Biochemist: The target is acylphosphatase from Bacillota.

Target sequence: MITLQLNVYGFVQGVGFRFFTQRLADSYGDLTGFVKNEMDGSVTIEVRGPKQSVMKFVEDVKRSPAPSGHVDRVSITEIVDEKSYNGFKVIGY

Starting binder: SRAVLERLRAAFERLYDAVDPDNRELFRRVYESMVAYYNEFVAARGRLDEEELEEFLRDLAGGMDEEQIEEFEEFFEEFRRLARQ

Predicted structure:
Amino acid sequence: MITLQLNVYGFVQGVGFRFFTQRLADSYGDLTGFVKNEMDGSVTIEVRGPKQSVMKFVEDVKRSPAPSGHVDRVSITEIVDEKSYNGFKVIGY
Amino acid sequence: SRAVLERLRAAFERLYDAVDPDNRELFRRVYESMVAYYNEFVAARGRLDEEELEEFLRDLAGGMDEEQIEEFEEFFEEFRRLARQ
């Protein structure tokens, strides 16, 4: 089990990005965390799960879960402190 | 389902000229997102989940300021009507 923070930059707000990200994460069956818009136009994701699932999810995020969106860059930080999440949720609805 | 997407495209084209030029790229991306959502989450399933639709629309609006939300509201309402058909 690993936990990553992703800071996602590009055309990632106003295009369904959080909605599609949540559905993508759920499709794995073993991921928890959240996705949230930031005031600077970026998106923050925290994702926890088996390393293989998390790393594949990161690659899917780089390709934009939202078909009309575009990801320019993803900054990745490992969260070493234990966090637990209830499912994978969109923050800020 | 094909009729829904044709009517959505017609609504997009009809409203496009009234959209502030600075917002037209966003408007196009909103339209493309609605097409993708409809195909994947409505047409492919043969049914509409009303709660899911509202989650999707809240996500679109979450990237907009108040002026953009007001400007796109007619299009959001049209999409709601079409998705429920």

All structures and binding effects here are computed, and would need experiments to confirm them.

The first mutant carries Glu52Met and Leu60Glu. In the binder's third helix, Glu52 touches target Phe19 and forms a salt bridge with Arg23, while Leu60 rests on target Val15. Upgrade or downgrade?

Structural biologist: A large predicted downgrade. Met52 keeps Phe19 but loses the salt bridge. Glu60 trades Val15 for a hydrogen bond to the target's Gly16 backbone, and binder Ser33 loses its bond to target Ser68. Removing a charge pair and putting a charge beside a hydrophobic residue could both be costly.

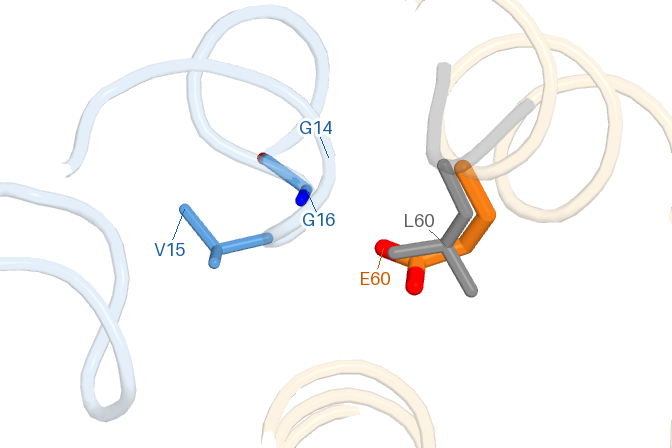
Leu60Glu near target Gly14, Val15 and Gly16, with the old side chain gray, the new one orange and the target blue. Each close-up shows one of several predicted models, with close polar atoms joined by dashes; the text counts only contacts that most of the models share.

Biochemist: Tyr37, in the second helix, contacts target Phe19, and Phe56, in the third, contacts Phe19 and Phe20. Does Tyr37Lys with Phe56Leu bind less or more avidly?

Structural biologist: Far less avidly, by prediction. No reliable pose emerges, so I can only infer that the target's exposed phenylalanines are better served by aromatic rings.

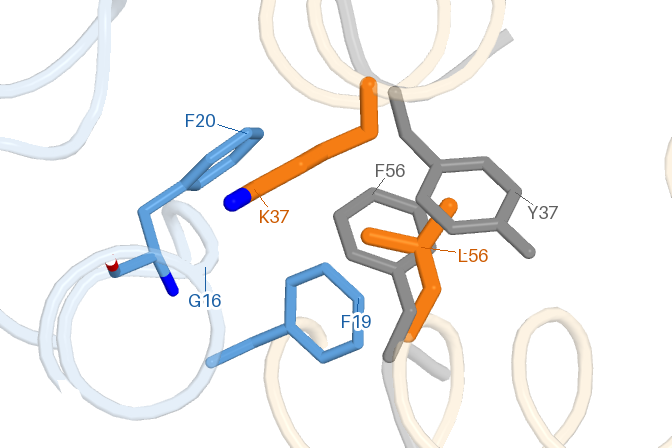
Phe56Leu and Tyr37Lys laid onto the earlier pose, near target Phe19 and Phe20.

Biochemist: Predict how Glu52Val with Asp59Trp affects complex formation. Glu52 pairs with target Arg23. Asp59 hydrogen-bonds to the backbone of target Gly16, Phe17 and Arg18, forms a salt bridge with Arg18, and touches Phe19 and Tyr93.

Structural biologist: It is predicted to be strongly disfavored, and the binder's placement is uncertain. Backbone NH groups at the start of a helix, as here, suit a small carboxylate. Tryptophan cannot play that part, and valine cannot pair with Arg23.

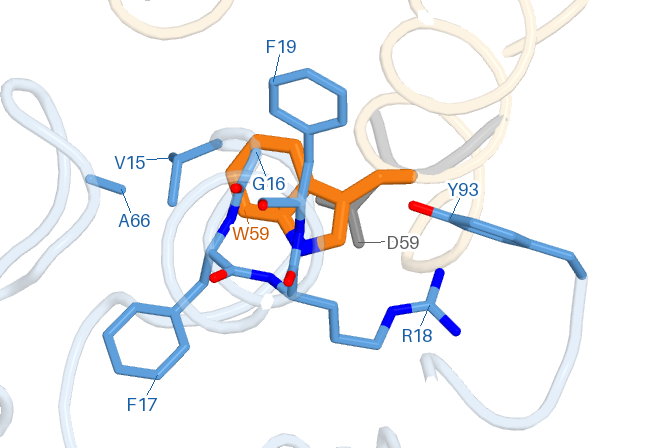
Asp59Trp laid onto the earlier pose, near target Gly16, Phe17, Arg18 and Phe19.

Biochemist: Arg29 lies against target Phe11 and Val15 and hydrogen-bonds to Ser68. Ala36 touches target Pro67, and Glu52 and Phe56 flank target Phe19. True or false: Arg29Tyr, Ala36His, Glu52Tyr and Phe56Tyr together cost binding.

Structural biologist: True, the predicted loss is large. His36 still meets Pro67, Tyr52 touches Phe19 and Arg23, and Tyr56 adds target Gly16. But Tyr29 keeps only Phe11, the salt bridge at 52 disappears, and binder Ser33 leaves Val15 and Ser68. The rings apparently cannot replace those polar links.

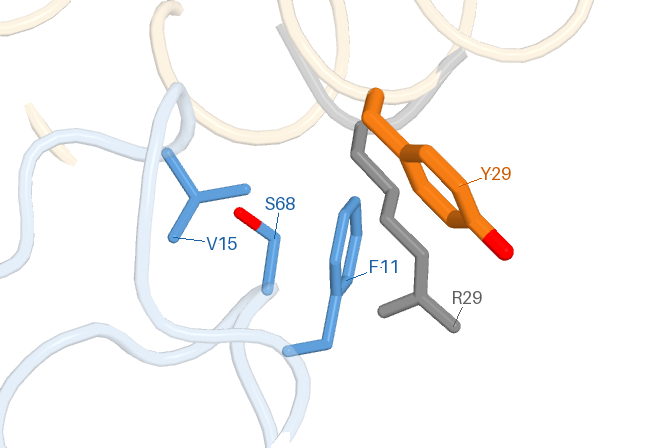
Arg29Tyr near target Phe11, Val15 and Ser68.

Biochemist: Would Glu32Gln with Ser33Ala be a step backward? Glu32 only grazes target Ser68. Ser33 touches target Val15 and hydrogen-bonds to its backbone and to Ser68.

Structural biologist: No, the prediction is more like standing still, and the starting design stays. Gln32 remains peripheral, and Ala33 sits against Val15 without the hydrogen bonds, suggesting that the hydroxyl is dispensable.

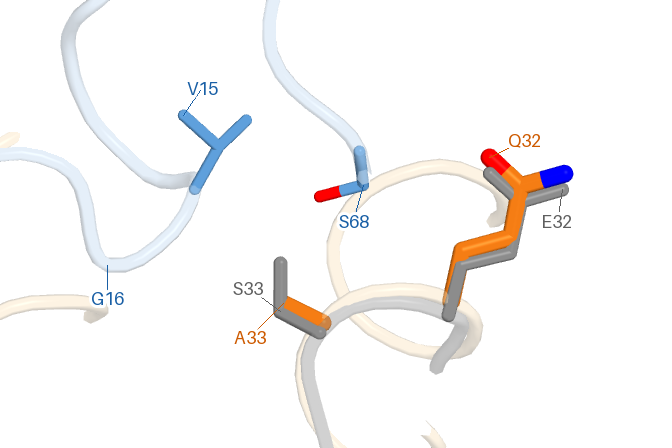
Ser33Ala and Glu32Gln near target Val15, Gly16 and Ser68.

Biochemist: Is the mutant with Ala36Tyr, Glu52Trp, Phe56Ile and Asp59Gln the better binder? The original residues meet target Pro67, Arg23, the phenylalanine pair and the Gly16 to Arg18 backbone, respectively.

Structural biologist: No, it is predicted to be much worse, with no dependable pose. Losing both acids and the ring at 56 is a plausible cause, though no single mutation can be blamed.

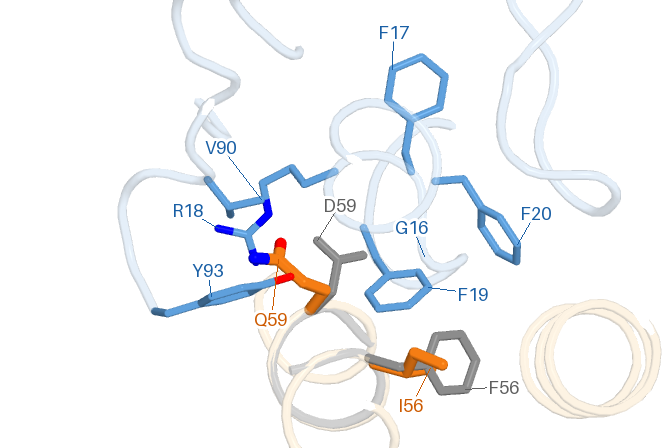
Asp59Gln and Phe56Ile laid onto the earlier pose, near target Gly16, Arg18, Phe19 and Phe20.

Biochemist: Now Glu52Leu, Asp59Val, Gly62Asp and Gly63Gln. The acids pair with target Arg23 and Arg18. Both glycines skim target Gln13 and Asn37, with Gly62 also near Arg18 and Gly63 near Gly14. Upgrade or downgrade?

Structural biologist: A steep downgrade in predicted binding. Asp62 takes over the Arg18 salt bridge, and Gln63 hydrogen-bonds to the Gly14 backbone. But Val59 makes no backbone bonds, and neither Leu52 nor binder Glu55 has a salt bridge to Arg23. A nearby acid seemingly cannot stand in for Asp59.

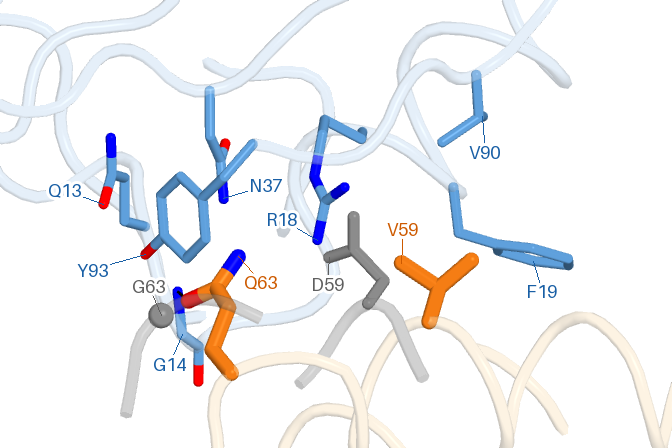
Asp59Val and Gly63Gln near target Gln13, Gly14, Arg18 and Phe19.

Biochemist: Take Arg29Leu, Glu32Asn, Phe56Tyr and Leu60Glu. Arg29 bonds to target Ser68, which Glu32 brushes, while Phe56 covers target Phe19 and Phe20 and Leu60 covers Val15. Less or more avid?

Structural biologist: Much less avid in the model, which finds no convincing arrangement. Leucine lacks arginine's hydrogen-bonding group, and glutamate again replaces a hydrophobic partner of Val15, so either may contribute.

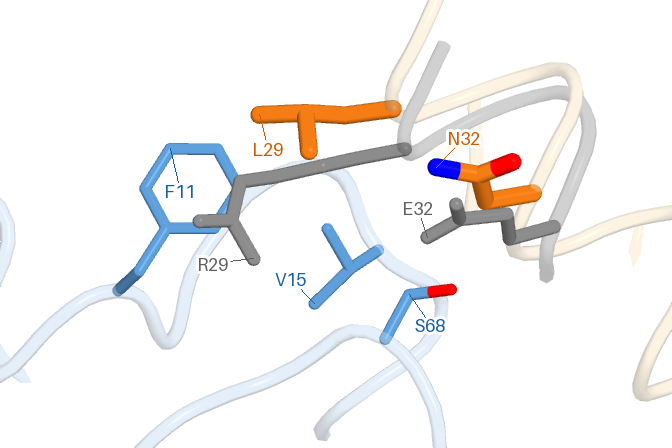
Arg29Leu and Glu32Asn near target Phe11, Val15 and Ser68.

Biochemist: What do Glu52Arg and Arg58Gln do to complex formation? Glu52 pairs with target Arg23, and Arg58 leans on target Tyr93.

Structural biologist: They are predicted to disfavor it. Arg52 keeps Phe19 but puts a positive charge beside Arg23, probably causing repulsion. Gln58 only brushes target Arg18, and binder Glu55 and Asp59 also lose Tyr93, although Gly62 gains a backbone bond to target Asn37.

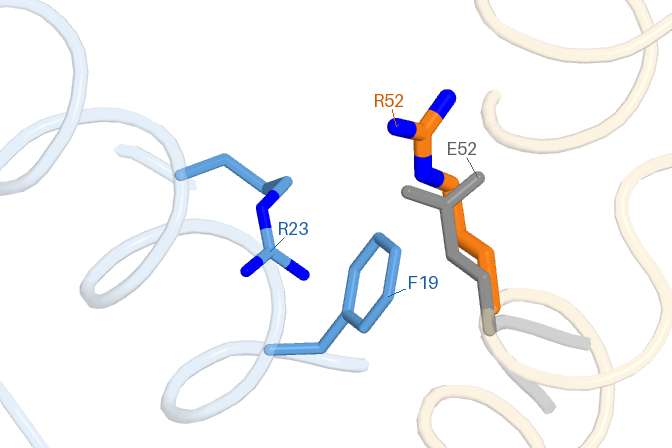
Glu52Arg near target Phe19 and Arg23.

Biochemist: Arg29 bonds to target Ser68, with Glu32 nearby. Glu55 touches target Phe19 and Tyr93 and pairs with Arg23, and Phe56 meets Phe19 and Phe20. True or false: Arg29His, Glu32Tyr, Glu55Phe and Phe56Asn cost binding.

Structural biologist: True, a great deal of predicted binding is lost, and the pose is unresolved. Small, polar asparagine seems a poor partner for phenylalanines, but the other mutations may matter too.

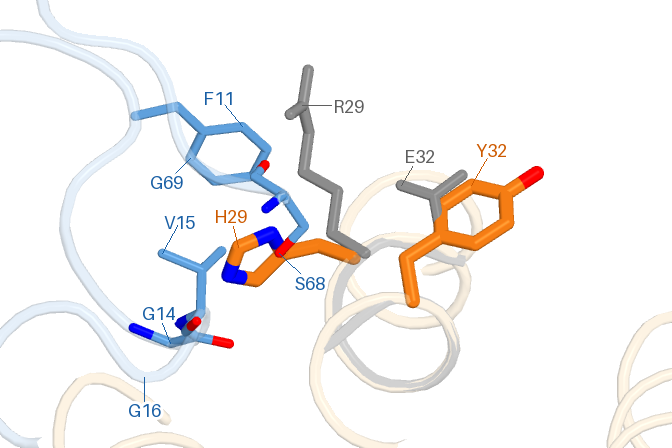
Arg29His and Glu32Tyr laid onto the earlier pose, near target Phe11, Val15 and Ser68.

Biochemist: Would Arg29Asn, Glu40Tyr, Phe41Tyr and Gly62Gln be a step backward? Arg29 spans target Phe11, Val15 and Ser68, and Phe41 contacts target Phe19, Phe20 and Arg23. Glu40 and Gly62 lie loosely by target Phe20 and Arg18, respectively.

Structural biologist: Yes, predicted binding worsens sharply. Tyr41 keeps the same partners, Tyr40 grazes target Pro67, and Gln62 rests on Arg18. Asn29 hardly reaches Val15 or Ser68, and binder Ser33 loses contacts with both, so asparagine may be too short.

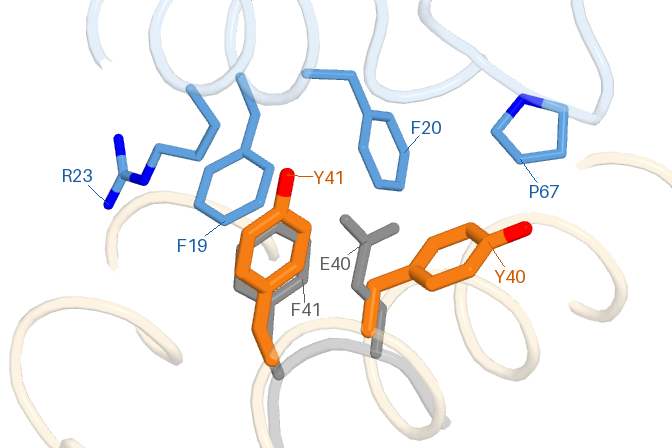
Phe41Tyr and Glu40Tyr near target Phe19, Phe20, Arg23 and Pro67.

Biochemist: Tyr37 touches target Phe19, and Leu60 touches target Val15. Is Tyr37Phe with Leu60Ile the better binder?

Structural biologist: Yes, it is predicted better, and becomes the best design so far. Phe37 keeps Phe19, while Ile60 reaches target Gly14 as well as Val15. Binder Arg29 now rests against target Ser68, though Ser33 no longer presses on Val15. Shedding a hydroxyl or reshaping the aliphatic side chain may improve the hydrophobic fit, but their effects cannot be separated.

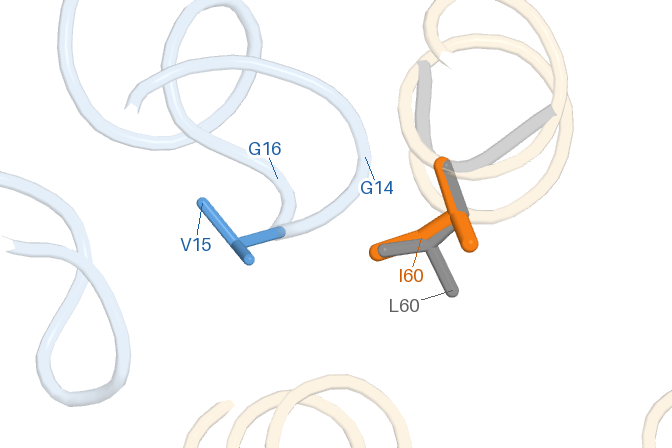
Leu60Ile near target Gly14, Val15 and Gly16.

Biochemist: On that new background, are Arg58Leu and Gly63Glu an upgrade or a downgrade? Arg58 contacts target Tyr93, and Gly63 skims target Gln13, Gly14 and Asn37.

Structural biologist: A predicted downgrade. Leu58 keeps Tyr93, and Glu63 touches Gln13 and hydrogen-bonds to Asn37. However, binder Leu26 and Ile60 lose Gly14, so the added bulk at 63 may nudge the binder off that target loop.

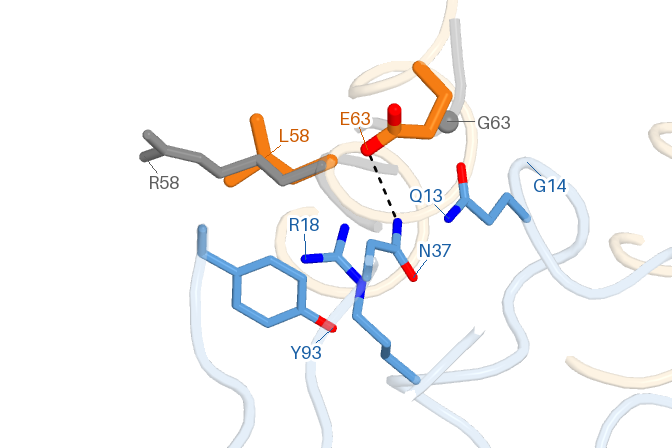
Gly63Glu and Arg58Leu near target Gln13, Gly14, Asn37 and Tyr93.

Biochemist: Phe41 contacts target Phe19, Phe20 and Arg23, and Glu52 touches Phe19 and pairs with Arg23. Is Phe41Trp with Glu52Met less or more avid than the best design so far?

Structural biologist: Far less, as modelled. Both new residues touch Phe19 and Arg23, but the Phe20 contact and the salt bridge are gone. Greater hydrophobic bulk apparently does not compensate.

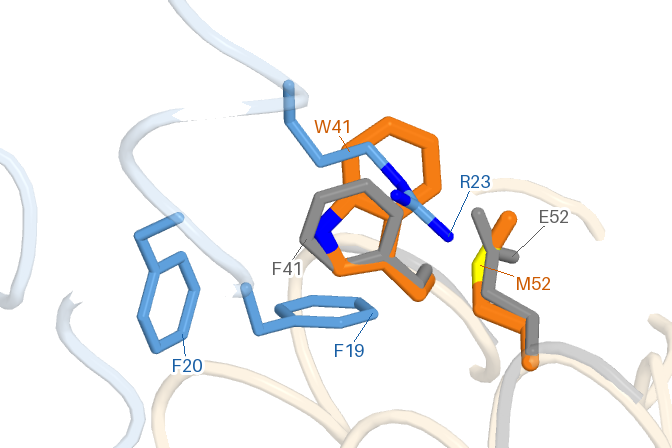
Phe41Trp and Glu52Met near target Phe19, Phe20 and Arg23.

Biochemist: Predict complex formation for Glu40Asp with Phe41Met. Glu40 has only a glancing contact with target Phe20, while Phe41 sits against it, Phe19 and Arg23.

Structural biologist: It is predicted to be disfavored. Asp40 stays marginal, and Met41 loses Phe20, as tryptophan did. A phenyl ring may be the shape that best spans both target rings.

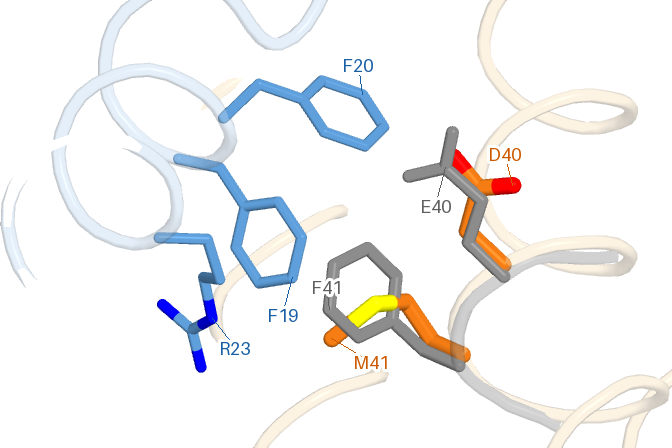
Phe41Met and Glu40Asp near target Phe19, Phe20 and Arg23.

Biochemist: Glu55 touches target Phe19 and pairs with Arg23, and Arg58 rests on target Tyr93. True or false: Glu55Gln with Arg58Leu costs binding.

Structural biologist: False, predicted binding is about the same, and the mutations are not kept. Gln55 holds Phe19 and hydrogen-bonds to Arg23, and Leu58 holds Tyr93. Neither charge seems essential, perhaps because Glu52 is still there for Arg23. This also points toward Gly63Glu as the trouble in the earlier Arg58Leu mutant.

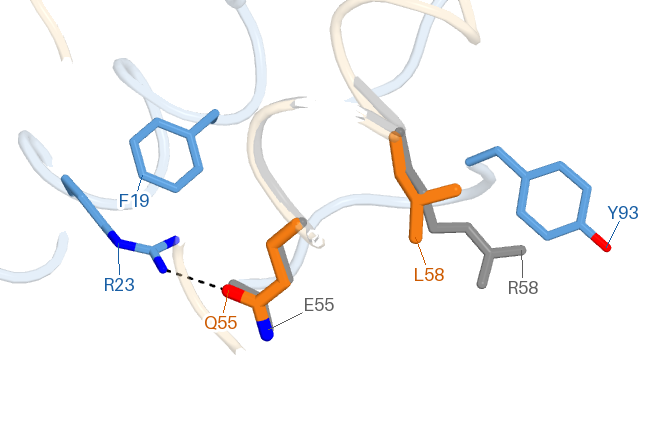
Glu55Gln and Arg58Leu near target Phe19, Arg23 and Tyr93.

Biochemist: Would Val30Ser, Ser33Ala, Arg58Ala and Phe76Ile be a step backward? Val30 grazes target Gly14, Ser33 bonds to target Val15 and Ser68, and Arg58 touches target Tyr93. Phe76, in the fourth helix, has no lasting target contact.

Structural biologist: No, a predicted step forward, and all are kept. Ala33 touches Val15 and bonds to Ser68 through its backbone, and Ala58 still meets Tyr93. Binder Phe56 gains target Gly16, while Ile60 loses Gly14. Ser30 remains marginal and Ile76 stays out of the interface. Smaller side chains may let the helices settle, but the contacts do not clearly explain the gain.

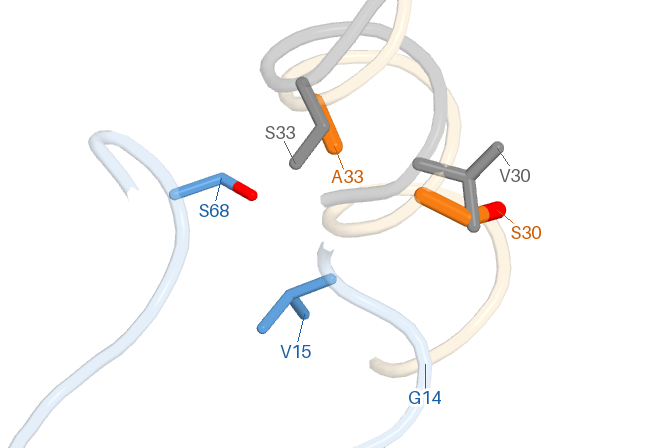
Ser33Ala and Val30Ser near target Gly14, Val15 and Ser68.

Biochemist: Which design is best overall?

Structural biologist: That last mutant, carrying Val30Ser, Ser33Ala, Tyr37Phe, Arg58Ala, Leu60Ile and Phe76Ile. It is predicted to bind far better than the start, with a confidently modelled interface.

Final binder: SRAVLERLRAAFERLYDAVDPDNRELFRRSYEAMVAFYNEFVAARGRLDEEELEEFLADIAGGMDEEQIEEFEEFIEEFRRLARQ

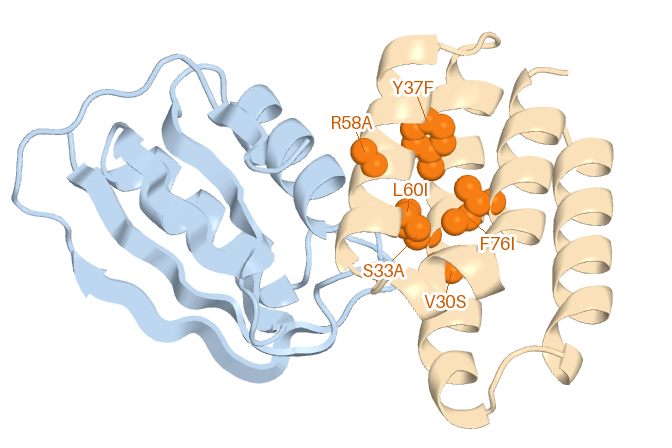
The final complex, with the target pale blue, the binder pale orange and side chains that differ from the start as orange spheres.

Biochemist: What does this target want from a binder?

Structural biologist: Most mutations came in groups, so individual preferences are inferences. The predictions favor aspartate at binder position 59, for the target's Gly16 to Arg18 backbone and the Arg18 charge, and glutamate at 52, for target Arg23. They favor phenylalanines at 37, 41 and 56 around target Phe19 and Phe20, isoleucine at 60 against target Val15, and arginine at 29 reaching across target Phe11, Val15 and Ser68. Alanine suffices at binder positions 33, 36 and 58, and glutamine appears tolerated at 55.

They argue against removing the acid at 52 or 59, putting a charge at 60, replacing Arg29, giving up the phenyl rings, or enlarging the binder's glycines at 62 and 63, even when that adds new contacts.